A helical surface that mixes hydrophobic side chains with charged and amide groups poses a chemical problem: a binder must cover the oily patches without stripping water from polar neighbours that it cannot pair. The site considered here is such a surface, with an adjoining loop, on a DUF6415 family natural product biosynthesis protein from an unclassified Streptomyces. The binder is a nanobody of 113 residues. All structures and outcomes below come from a structural model, and are plausible predictions that no experiment has checked.

Target sequence: MNVTPQPGHQRQQSSETAPLDTALMADTVKRALRALDCVPVPRPDTVQTLTSLLKGHIALLLSELRPVLDTMDRGSLEWGRAKVQYNNARALLDSDQTRGLSSAVARLADLARTCNNLMNDHFTVTD

Starting nanobody: QVQLQESGGGLVQAGGSLRLSCAASGNSFPRHENGWYRQAPGKEREFVAAIQRHLNHGYADSVKGRFTISRDNAKNTVYLQMNSLKPEDTAVYYCASHGTGYWGQGTQVTVSS

A model of the two together, with the target as the first chain:
């Protein structure tokens, strides 16, 4: 087996939740990025729907990442990067209060970026 | 290829301050994510602080409130401001690029009692 992740490799899930659907998560990120390019602004119902989906995706990604972090060498680059990503993503999920469309759009952008980075850095095969 | 050069280490008395710098050169980074790590004699290397894109950052519990990481993108340099230094902070400090996996050569910090 190659030492790098393989295209199409299905990740074994150790979480109590449903297996990760990374294709769905990637699609949600693409939809959010397209919505953020909408002129003059994306529709509020689109922002709300994508926000809800991305929060769920991030929560699942963090639940899978947490046990991996607990077993990693705390001096490794992988741990340091993942730990900071984890903590910042948790803070983003916990700061759920938005007022008005402008702040909701800004939050959508943060959620999309966070979901994308978590997926690409920890859950996507290189090809 | 990324080359990382640490500077700013030295000997300082407990309670003092030091500012470490990490200058990056060479090929362009695909990401601007850097971290500081340290290793004391006889101990495992440990995470100290990291800074990510959009200024997200984090610290090890042992240094939180005393150390501050920052970045000057124009100078392609990452800094670690270390205040209220303790003898326990004595270590070789390494800068690293999280995106490429490259490490600097390290700079010695020695905190005397």
């Amino acid at each position: 087996m190659n030492v790098t992740p393989q295209p199409g490799h299905q990740r074994q899930q150790s979480s109590e939740t449903a297996p990760l659907d990374t294709a769905l998560m990637a699609d949600t990120v693409k939809r959010a990025l397209r919505a953020l390019d909408c002129v003059p602004v994306p529709r509020p119902d689109t922002v709300q729907t994508l926000t809800s989906l991305l929060k769920g995706h991030i929560a699942l990604l963090l639940s899978e990442l947490r046990p991996v972090l607990d077993t990693m060498d705390r001096g490794s680059l992988e741990w340091g990067r993942a730990k900071v990503q984890y903590n910042n993503a948790r803070a983003l999920l916990d700061s759920d209060q938005t007022r008005g469309l402008s702040s909701a759009v800004a939050r959508l952008a943060d959620l999309a970026r966070t979901c994308n980075n978590l997926m690409n850095d920890h859950f996507t095969v290189t090809d | 290829q990324v080359q990382l050069q640490e500077s700013g280490g030295g000997l300082v008395q407990a309670g003092g301050s030091l500012r470490l710098s990490c200058a990056a050169s060479g090929n362009s980074f695909p990401r601007h994510e850097n971290g500081w790590y340290r290793q004391a004699p006889g101990k495992e290397r440990e995470f100290v602080a990291a800074i990510q894109r959009h200024l997200n950052h984090g610290y090890a519990d042992s240094v939180k409130g005393r150390f501050t990481i920052s970045r000057d993108n124009a100078k392609n340099t990452v800094y670690l401001q270390m205040n209220s230094l303790k003898p326990e902070d004595t270590a070789v400090y390494y800068c690293a690029s999280h995106g490429t996996g490259y490490w600097g050569q390290g700079t010695q910090v020695t905190v005397s009692s």

Residues are numbered sequentially along each chain, without an antibody numbering scheme. At the outset, nanobody framework residues Y37, F47 and W103 lie against the target between R74 and V84, while the CDR loops reach target L77, R81, V84, N88 and R113. Each round mutates the template, the best nanobody so far, and is judged against it. Mutated residues always belong to the nanobody, and the partners named for them belong to the target.

The first round, S97I/G101K, alters CDR3 residues that only graze target L77. The variant is predicted to bind worse and is discarded. It has no reliable bound pose, so contacts offer no explanation, although the added bulk may disturb the loop.

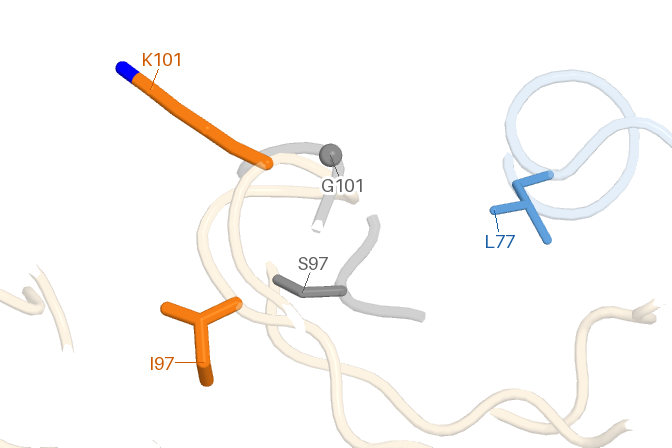
S97I and G101K are shown near target L77, with old side chains in gray, new ones in orange and target residues in blue. These views use one predicted model apiece and draw its polar contacts as dashes; the discussion ignores those that don't recur across predictions.

Q52M/G58D changes CDR2, where Q52 hydrogen-bonds to the backbone of target R81 and rests on V84, and G58 merely brushes V84. The pair is predicted to strengthen binding and becomes the template. M52 lies against R81 and V84, while D58 forms a salt bridge with K83, hydrogen-bonds to N87 and contacts V84. Nanobody F47 and the backbone of Y59 also engage target K83. A carboxylate suits the neighbouring lysine and amide, and methionine suits the valine, but their separate contributions are unknown.

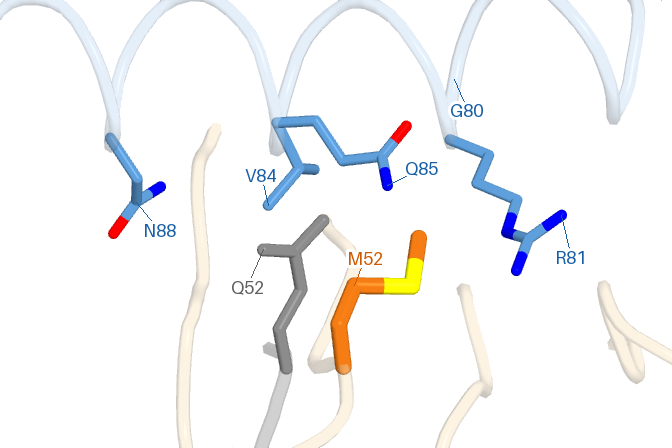
Q52M is shown with target G80, R81, V84, Q85 and N88.

In R31I/N56F, the CDR1 arginine has no lasting target contact and the CDR2 asparagine rests against target N88. This variant outperforms the template in silico and replaces it. I31 stays clear of the target, whereas F56 spreads over V84, N87 and N88. Nanobody A50 now meets target V84, and M52 trades R81 for N88. Broader coverage of the helix by the aromatic ring is a plausible cause, though an indirect effect of I31 cannot be excluded.

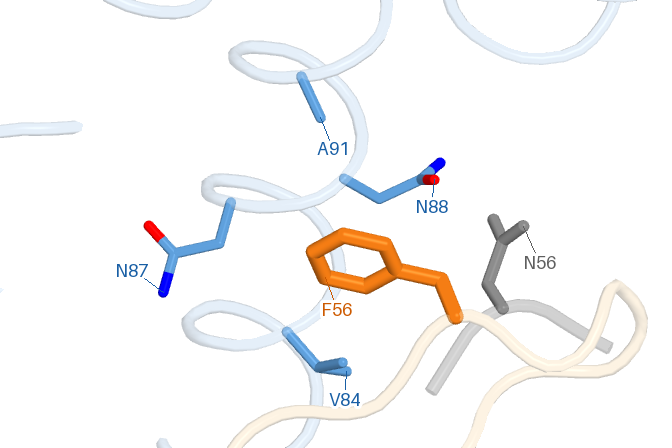
N56F is shown with target V84, N87, N88 and A91.

Y59I/G101N replaces a CDR2 tyrosine whose backbone hydrogen-bonds to target K83, along with the glycine at the edge of L77. The change is predicted to be harmful, and the template stands. N101 does settle against L77, but I59 loses steady contact with the target. Since the lost bond involves the main chain, isoleucine may act by shifting the strand.

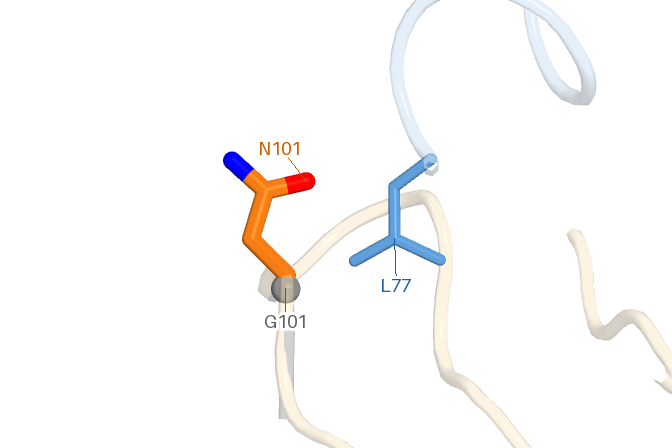
G101N is shown beside target L77.

The next round is E33I/N34M/T100L. In CDR1, E33 forms a salt bridge with target R81, while N34 and T100 of CDR3 have no steady partners. Binding is predicted to weaken greatly, and no dependable pose emerges. Removing the counter-charge to R81 is one suspect, but the other mutations could equally upset the loops.

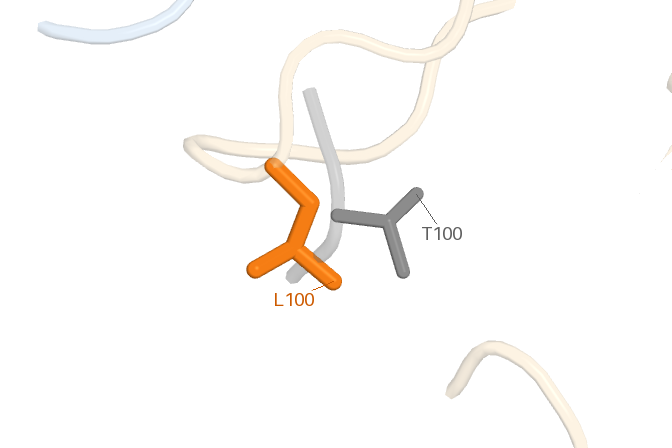
T100L is overlaid on the template's pose, with no target residue close enough to draw.

Y59K/H98V pairs another substitution at the tyrosine bonded to target K83 with one at CDR3 H98, which lies across L77, G80 and R81. The variant underperforms badly in silico. K59 keeps the backbone bond, and V98 retains L77 and R81 but not G80. Nanobody A50 and F56 both leave target V84, and F56 also leaves N87. Looser packing may contribute, as may placing a lysine near target K83.

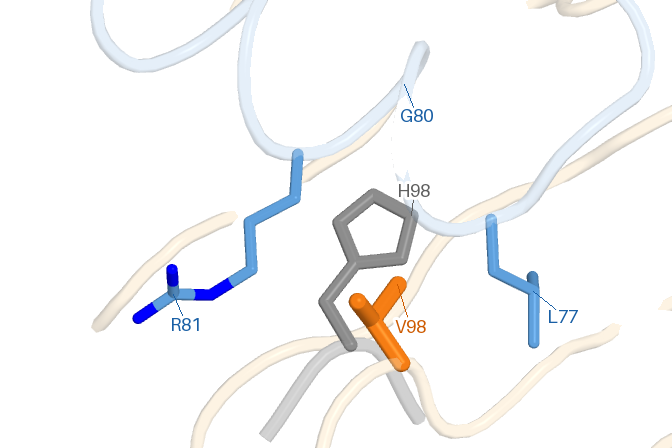
H98V is shown with target L77, G80 and R81.

M52V/Y59M shortens the methionine that covers target V84, Q85 and N88, and again replaces the tyrosine whose backbone binds K83. The result is predicted to bind far worse. V52 scarcely reaches V84 and N88, M59 only skims K83, and the salt bridge from nanobody E33 to target R81 disappears. Valine is probably too short to span the gap to the helix.

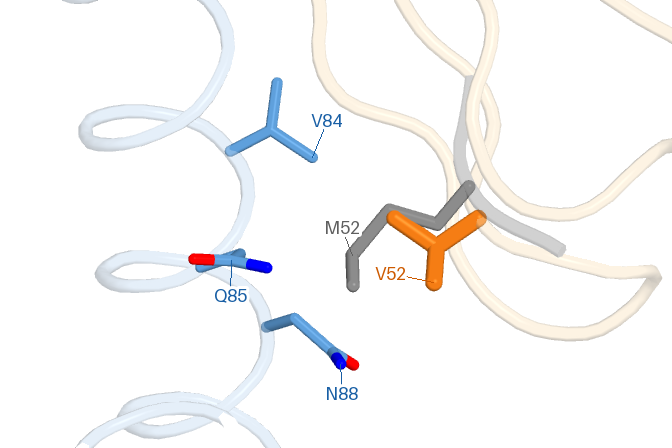
M52V is shown with target V84, Q85 and N88.

E33I/M52R/F56V alters the salt bridge to target R81, the methionine on V84, Q85 and N88, and the ring on V84, N87 and N88. Together these mutations are predicted to be very harmful. The model cannot place the variant with confidence. Removing an acid while adding an arginine near target R81 would be expected to create repulsion, though that cause is not isolated.

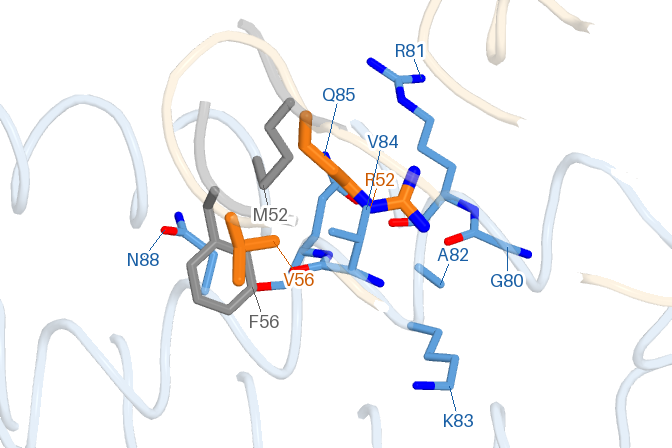
M52R and F56V are overlaid on the template's pose, with target G80, R81, A82, K83, V84, Q85 and N88.

D58L/S97D exchanges the aspartate that pairs with target K83 and N87, and the serine that grazes L77. Weaker binding is predicted. L58 still contacts K83, V84 and N87 but can form neither the salt bridge nor the hydrogen bond, and D97 remains peripheral. The bridge from nanobody E33 to target R81 is also lost. Hydrophobic contact alone seems a poor substitute for the carboxylate.

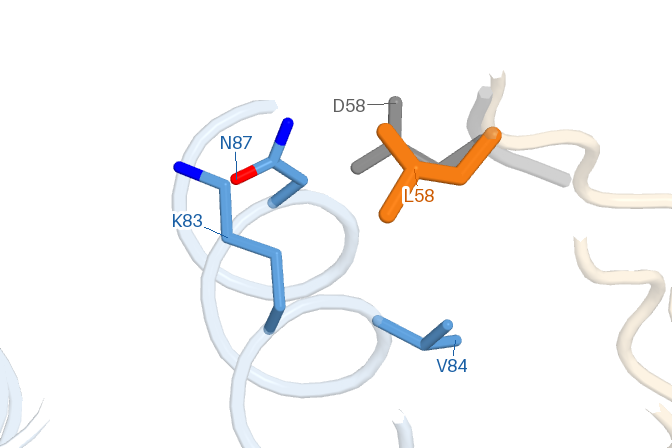
D58L is shown with target K83, V84 and N87.

In E33I/H54N, the glutamate paired with target R81 changes together with a CDR2 histidine that now lies against R113 and hydrogen-bonds to it. This design underperforms the template in silico. I33 rests on V84 and Q85, N54 hydrogen-bonds to N88, and nanobody Y59 loses its bond to target K83. The new contacts apparently fail to repay the lost polar pairings.

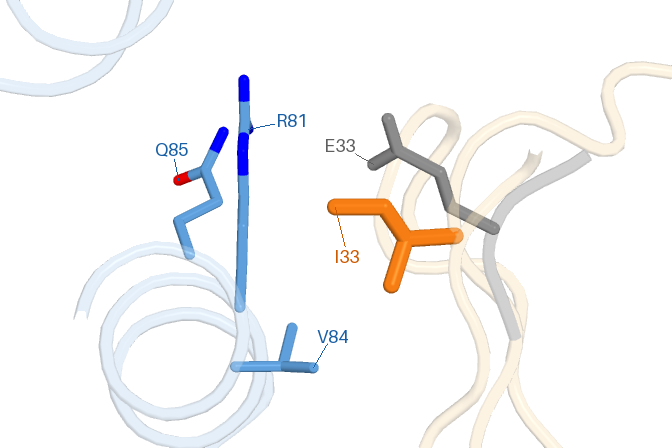
E33I is shown with target R81, V84 and Q85.

E33R/A50I/H98Y reverses the charge facing target R81, enlarges the CDR2 alanine on V84, and puts a larger ring in place of the histidine on L77, G80 and R81. The combination is predicted to weaken binding sharply, leaving no credible pose. Repulsion between arginines and crowding against the helix are both reasonable inferences.

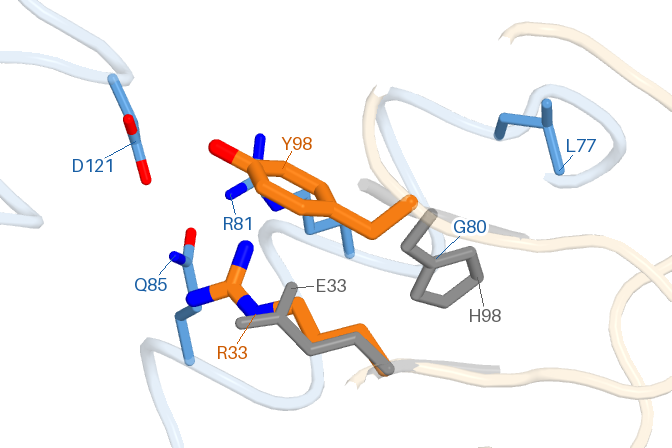
E33R and H98Y are overlaid on the template's pose, with target L77, G80, R81, Q85 and D121.

A50I/D58T acts on the alanine against target V84 and the aspartate bonded to K83 and N87. The prediction is for much worse binding, again without a trustworthy pose. Threonine cannot supply a negative charge, and isoleucine may not fit where a methyl group does. Because A50I always appears with other mutations, its part remains uncertain.

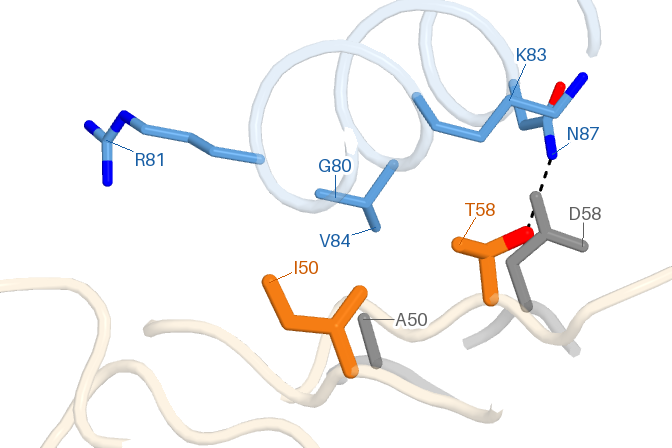
A50I and D58T are shown with target G80, R81, K83, V84 and N87.

H54Q/A96V changes the histidine on target R113 and the small residue at the base of CDR3 that meets L77. In silico, the variant underperforms by a wide margin. Q54 finds no steady partner, while V96 still touches L77. These contacts do not readily explain so large a decline, though valine might crowd the space around the leucine.

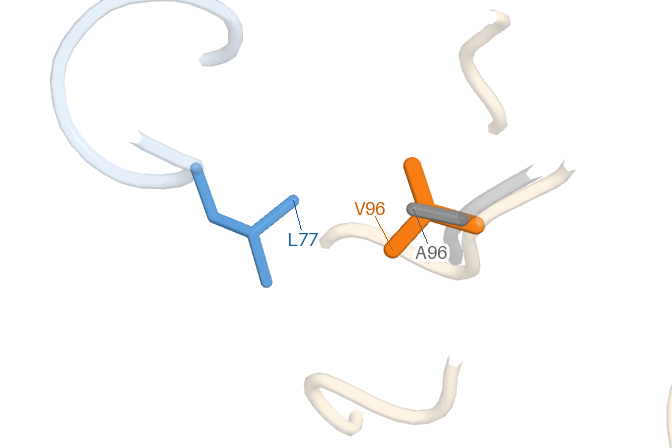
A96V is shown beside target L77.

E33Y/H54Y puts tyrosines in place of the residues that engage target R81 and R113. This is predicted to be strongly harmful, and the complex has no well-defined pose. Tyrosine can stack against arginine but cannot neutralize it, so the missing acid may again matter, as may the added bulk.

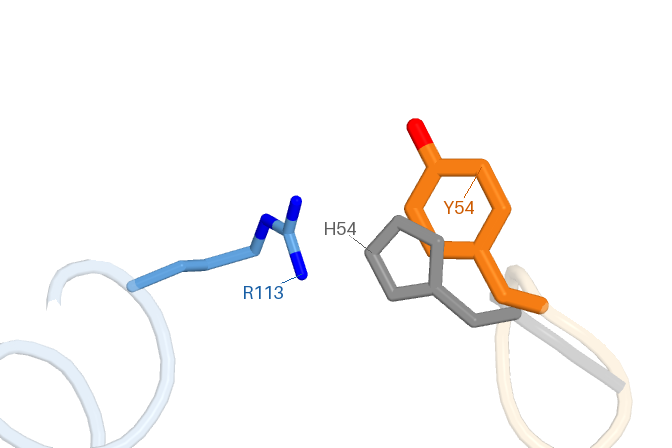
H54Y is overlaid on the template's pose beside target R113.

M52L/H54N/H98I revisits the methionine on target V84, Q85 and N88, the histidine on R113, and the histidine on L77, G80 and R81. The variant is predicted to bind better and becomes the template. L52 lies against R81 and V84, I98 contacts R81, and N54 only brushes N117, so the R113 contact is evidently dispensable. The backbone of nanobody H57 gains a hydrogen bond to target N88, and Y37 gains one to the backbone of S76, while A50 and F56 leave V84. Leucine and isoleucine may suit the aliphatic stem of R81 while E33 pairs with its charged tip, but no single mutation can be credited.

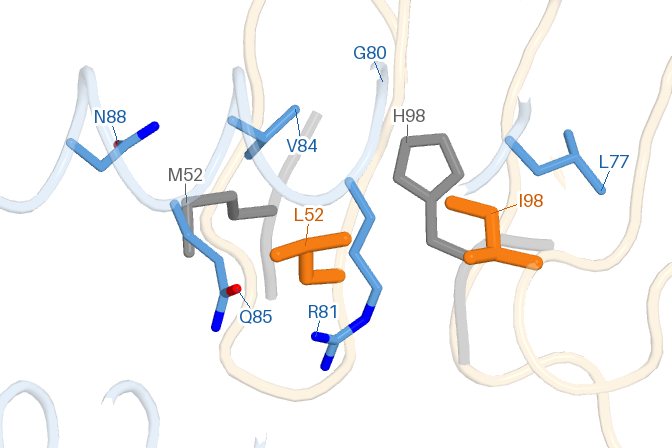
M52L and H98I are shown with target L77, G80, R81, V84, Q85 and N88.

L52M/H57L returns to methionine at the leucine touching target R81 and V84, and replaces the CDR2 histidine whose backbone binds N88. A large loss of binding is predicted. M52 resumes its contacts with V84, Q85 and N88, but L57 has no steady partner, and nanobody Y59 loses its bond to target K83. Since methionine serves in earlier templates, displacement of the strand by L57 is a reasonable but unproven explanation.

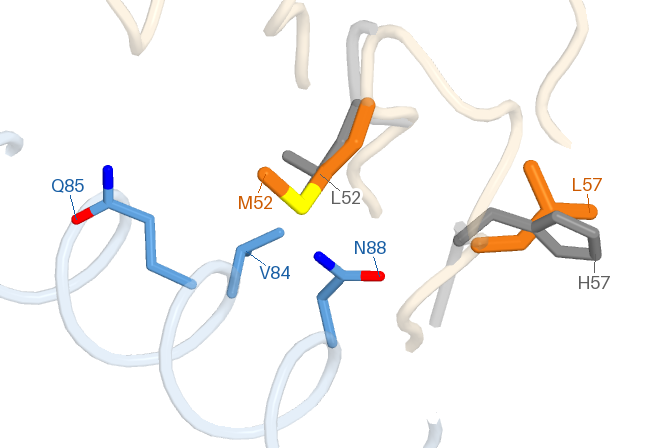
L52M and H57L are shown with target V84, Q85 and N88, with the template laid onto the variant's pose.

L52F/F56V/Y59F alters the leucine on target R81 and V84, the ring on N88, and the tyrosine bonded to K83. The design is predicted to bind much worse. F52 adds Q85, V56 still meets N88, and F59 keeps its backbone bond. However, nanobody H57 loses its bond to target N88, and A96 leaves L77. The redistributed bulk may shift the nanobody's seating on the helix.

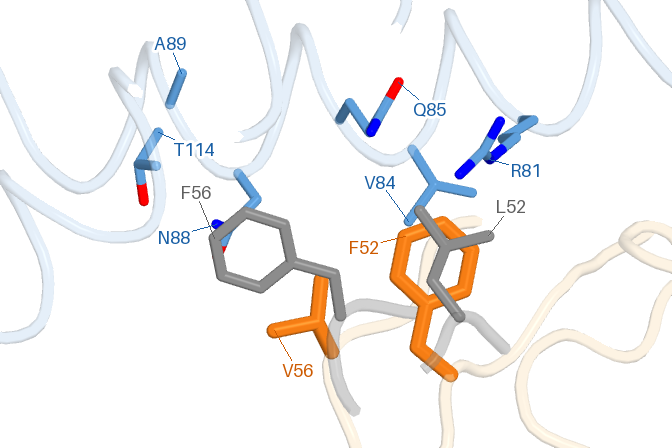
L52F and F56V are shown with target R81, V84, Q85, N88, A89 and T114.

E33I/R53S replaces the glutamate paired with target R81 and a CDR2 arginine without steady contacts. The pair is predicted to weaken binding, so the template is kept. I33 contacts R81, V84 and Q85, and S53 remains unengaged. Nanobody H57 and A96 lose target N88 and L77, respectively. As before, hydrophobic packing appears unable to replace the salt bridge.

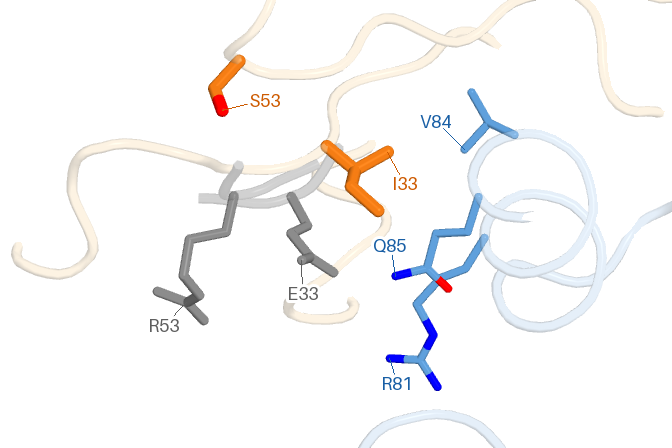
E33I and R53S are shown with target R81, V84 and Q85.

The best design overall is the one produced by M52L/H54N/H98I, which carries R31I/Q52L/H54N/N56F/G58D/H98I relative to the start. It is predicted to bind far better than the starting nanobody, with a confidently modelled interface.

Final nanobody: QVQLQESGGGLVQAGGSLRLSCAASGNSFPIHENGWYRQAPGKEREFVAAILRNLFHDYADSVKGRFTISRDNAKNTVYLQMNSLKPEDTAVYYCASIGTGYWGQGTQVTVSS

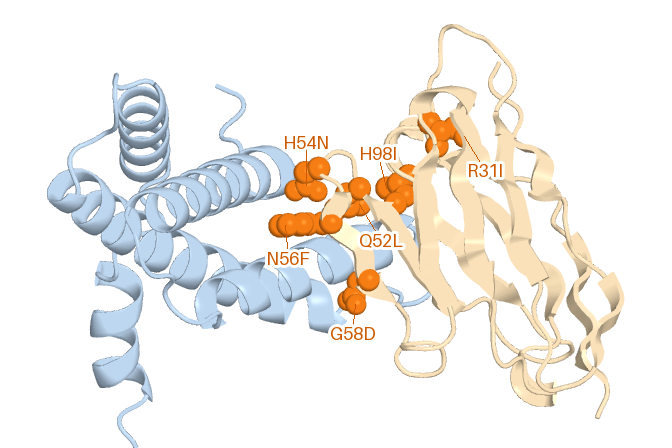
The final complex is shown with the target in pale blue, the nanobody in pale orange and the side chains that differ from the start as orange spheres.

For this target, the predictions favor acids facing the basic residues of the helix: nanobody E33 for target R81, and D58 for target K83 and N87. They favor medium-sized hydrophobic side chains alongside, with L52 on target R81 and V84 and I98 on R81, plus the aromatic F56 against target N88. Nanobody Y37, A96 and W103 cover target L77, and F47 covers target W79, G80 and K83. Nanobody H57 and Y59 bind target N88 and K83 through their backbones, and are best retained, since every variant replacing either fares worse in the model. The predictions disfavor removing either acid, adding positive charge near target R81 or K83, enlarging nanobody A50 or A96, and putting valine or a large ring at nanobody position 52 or 98. Because every round combines mutations, these preferences are inferences from the overall pattern.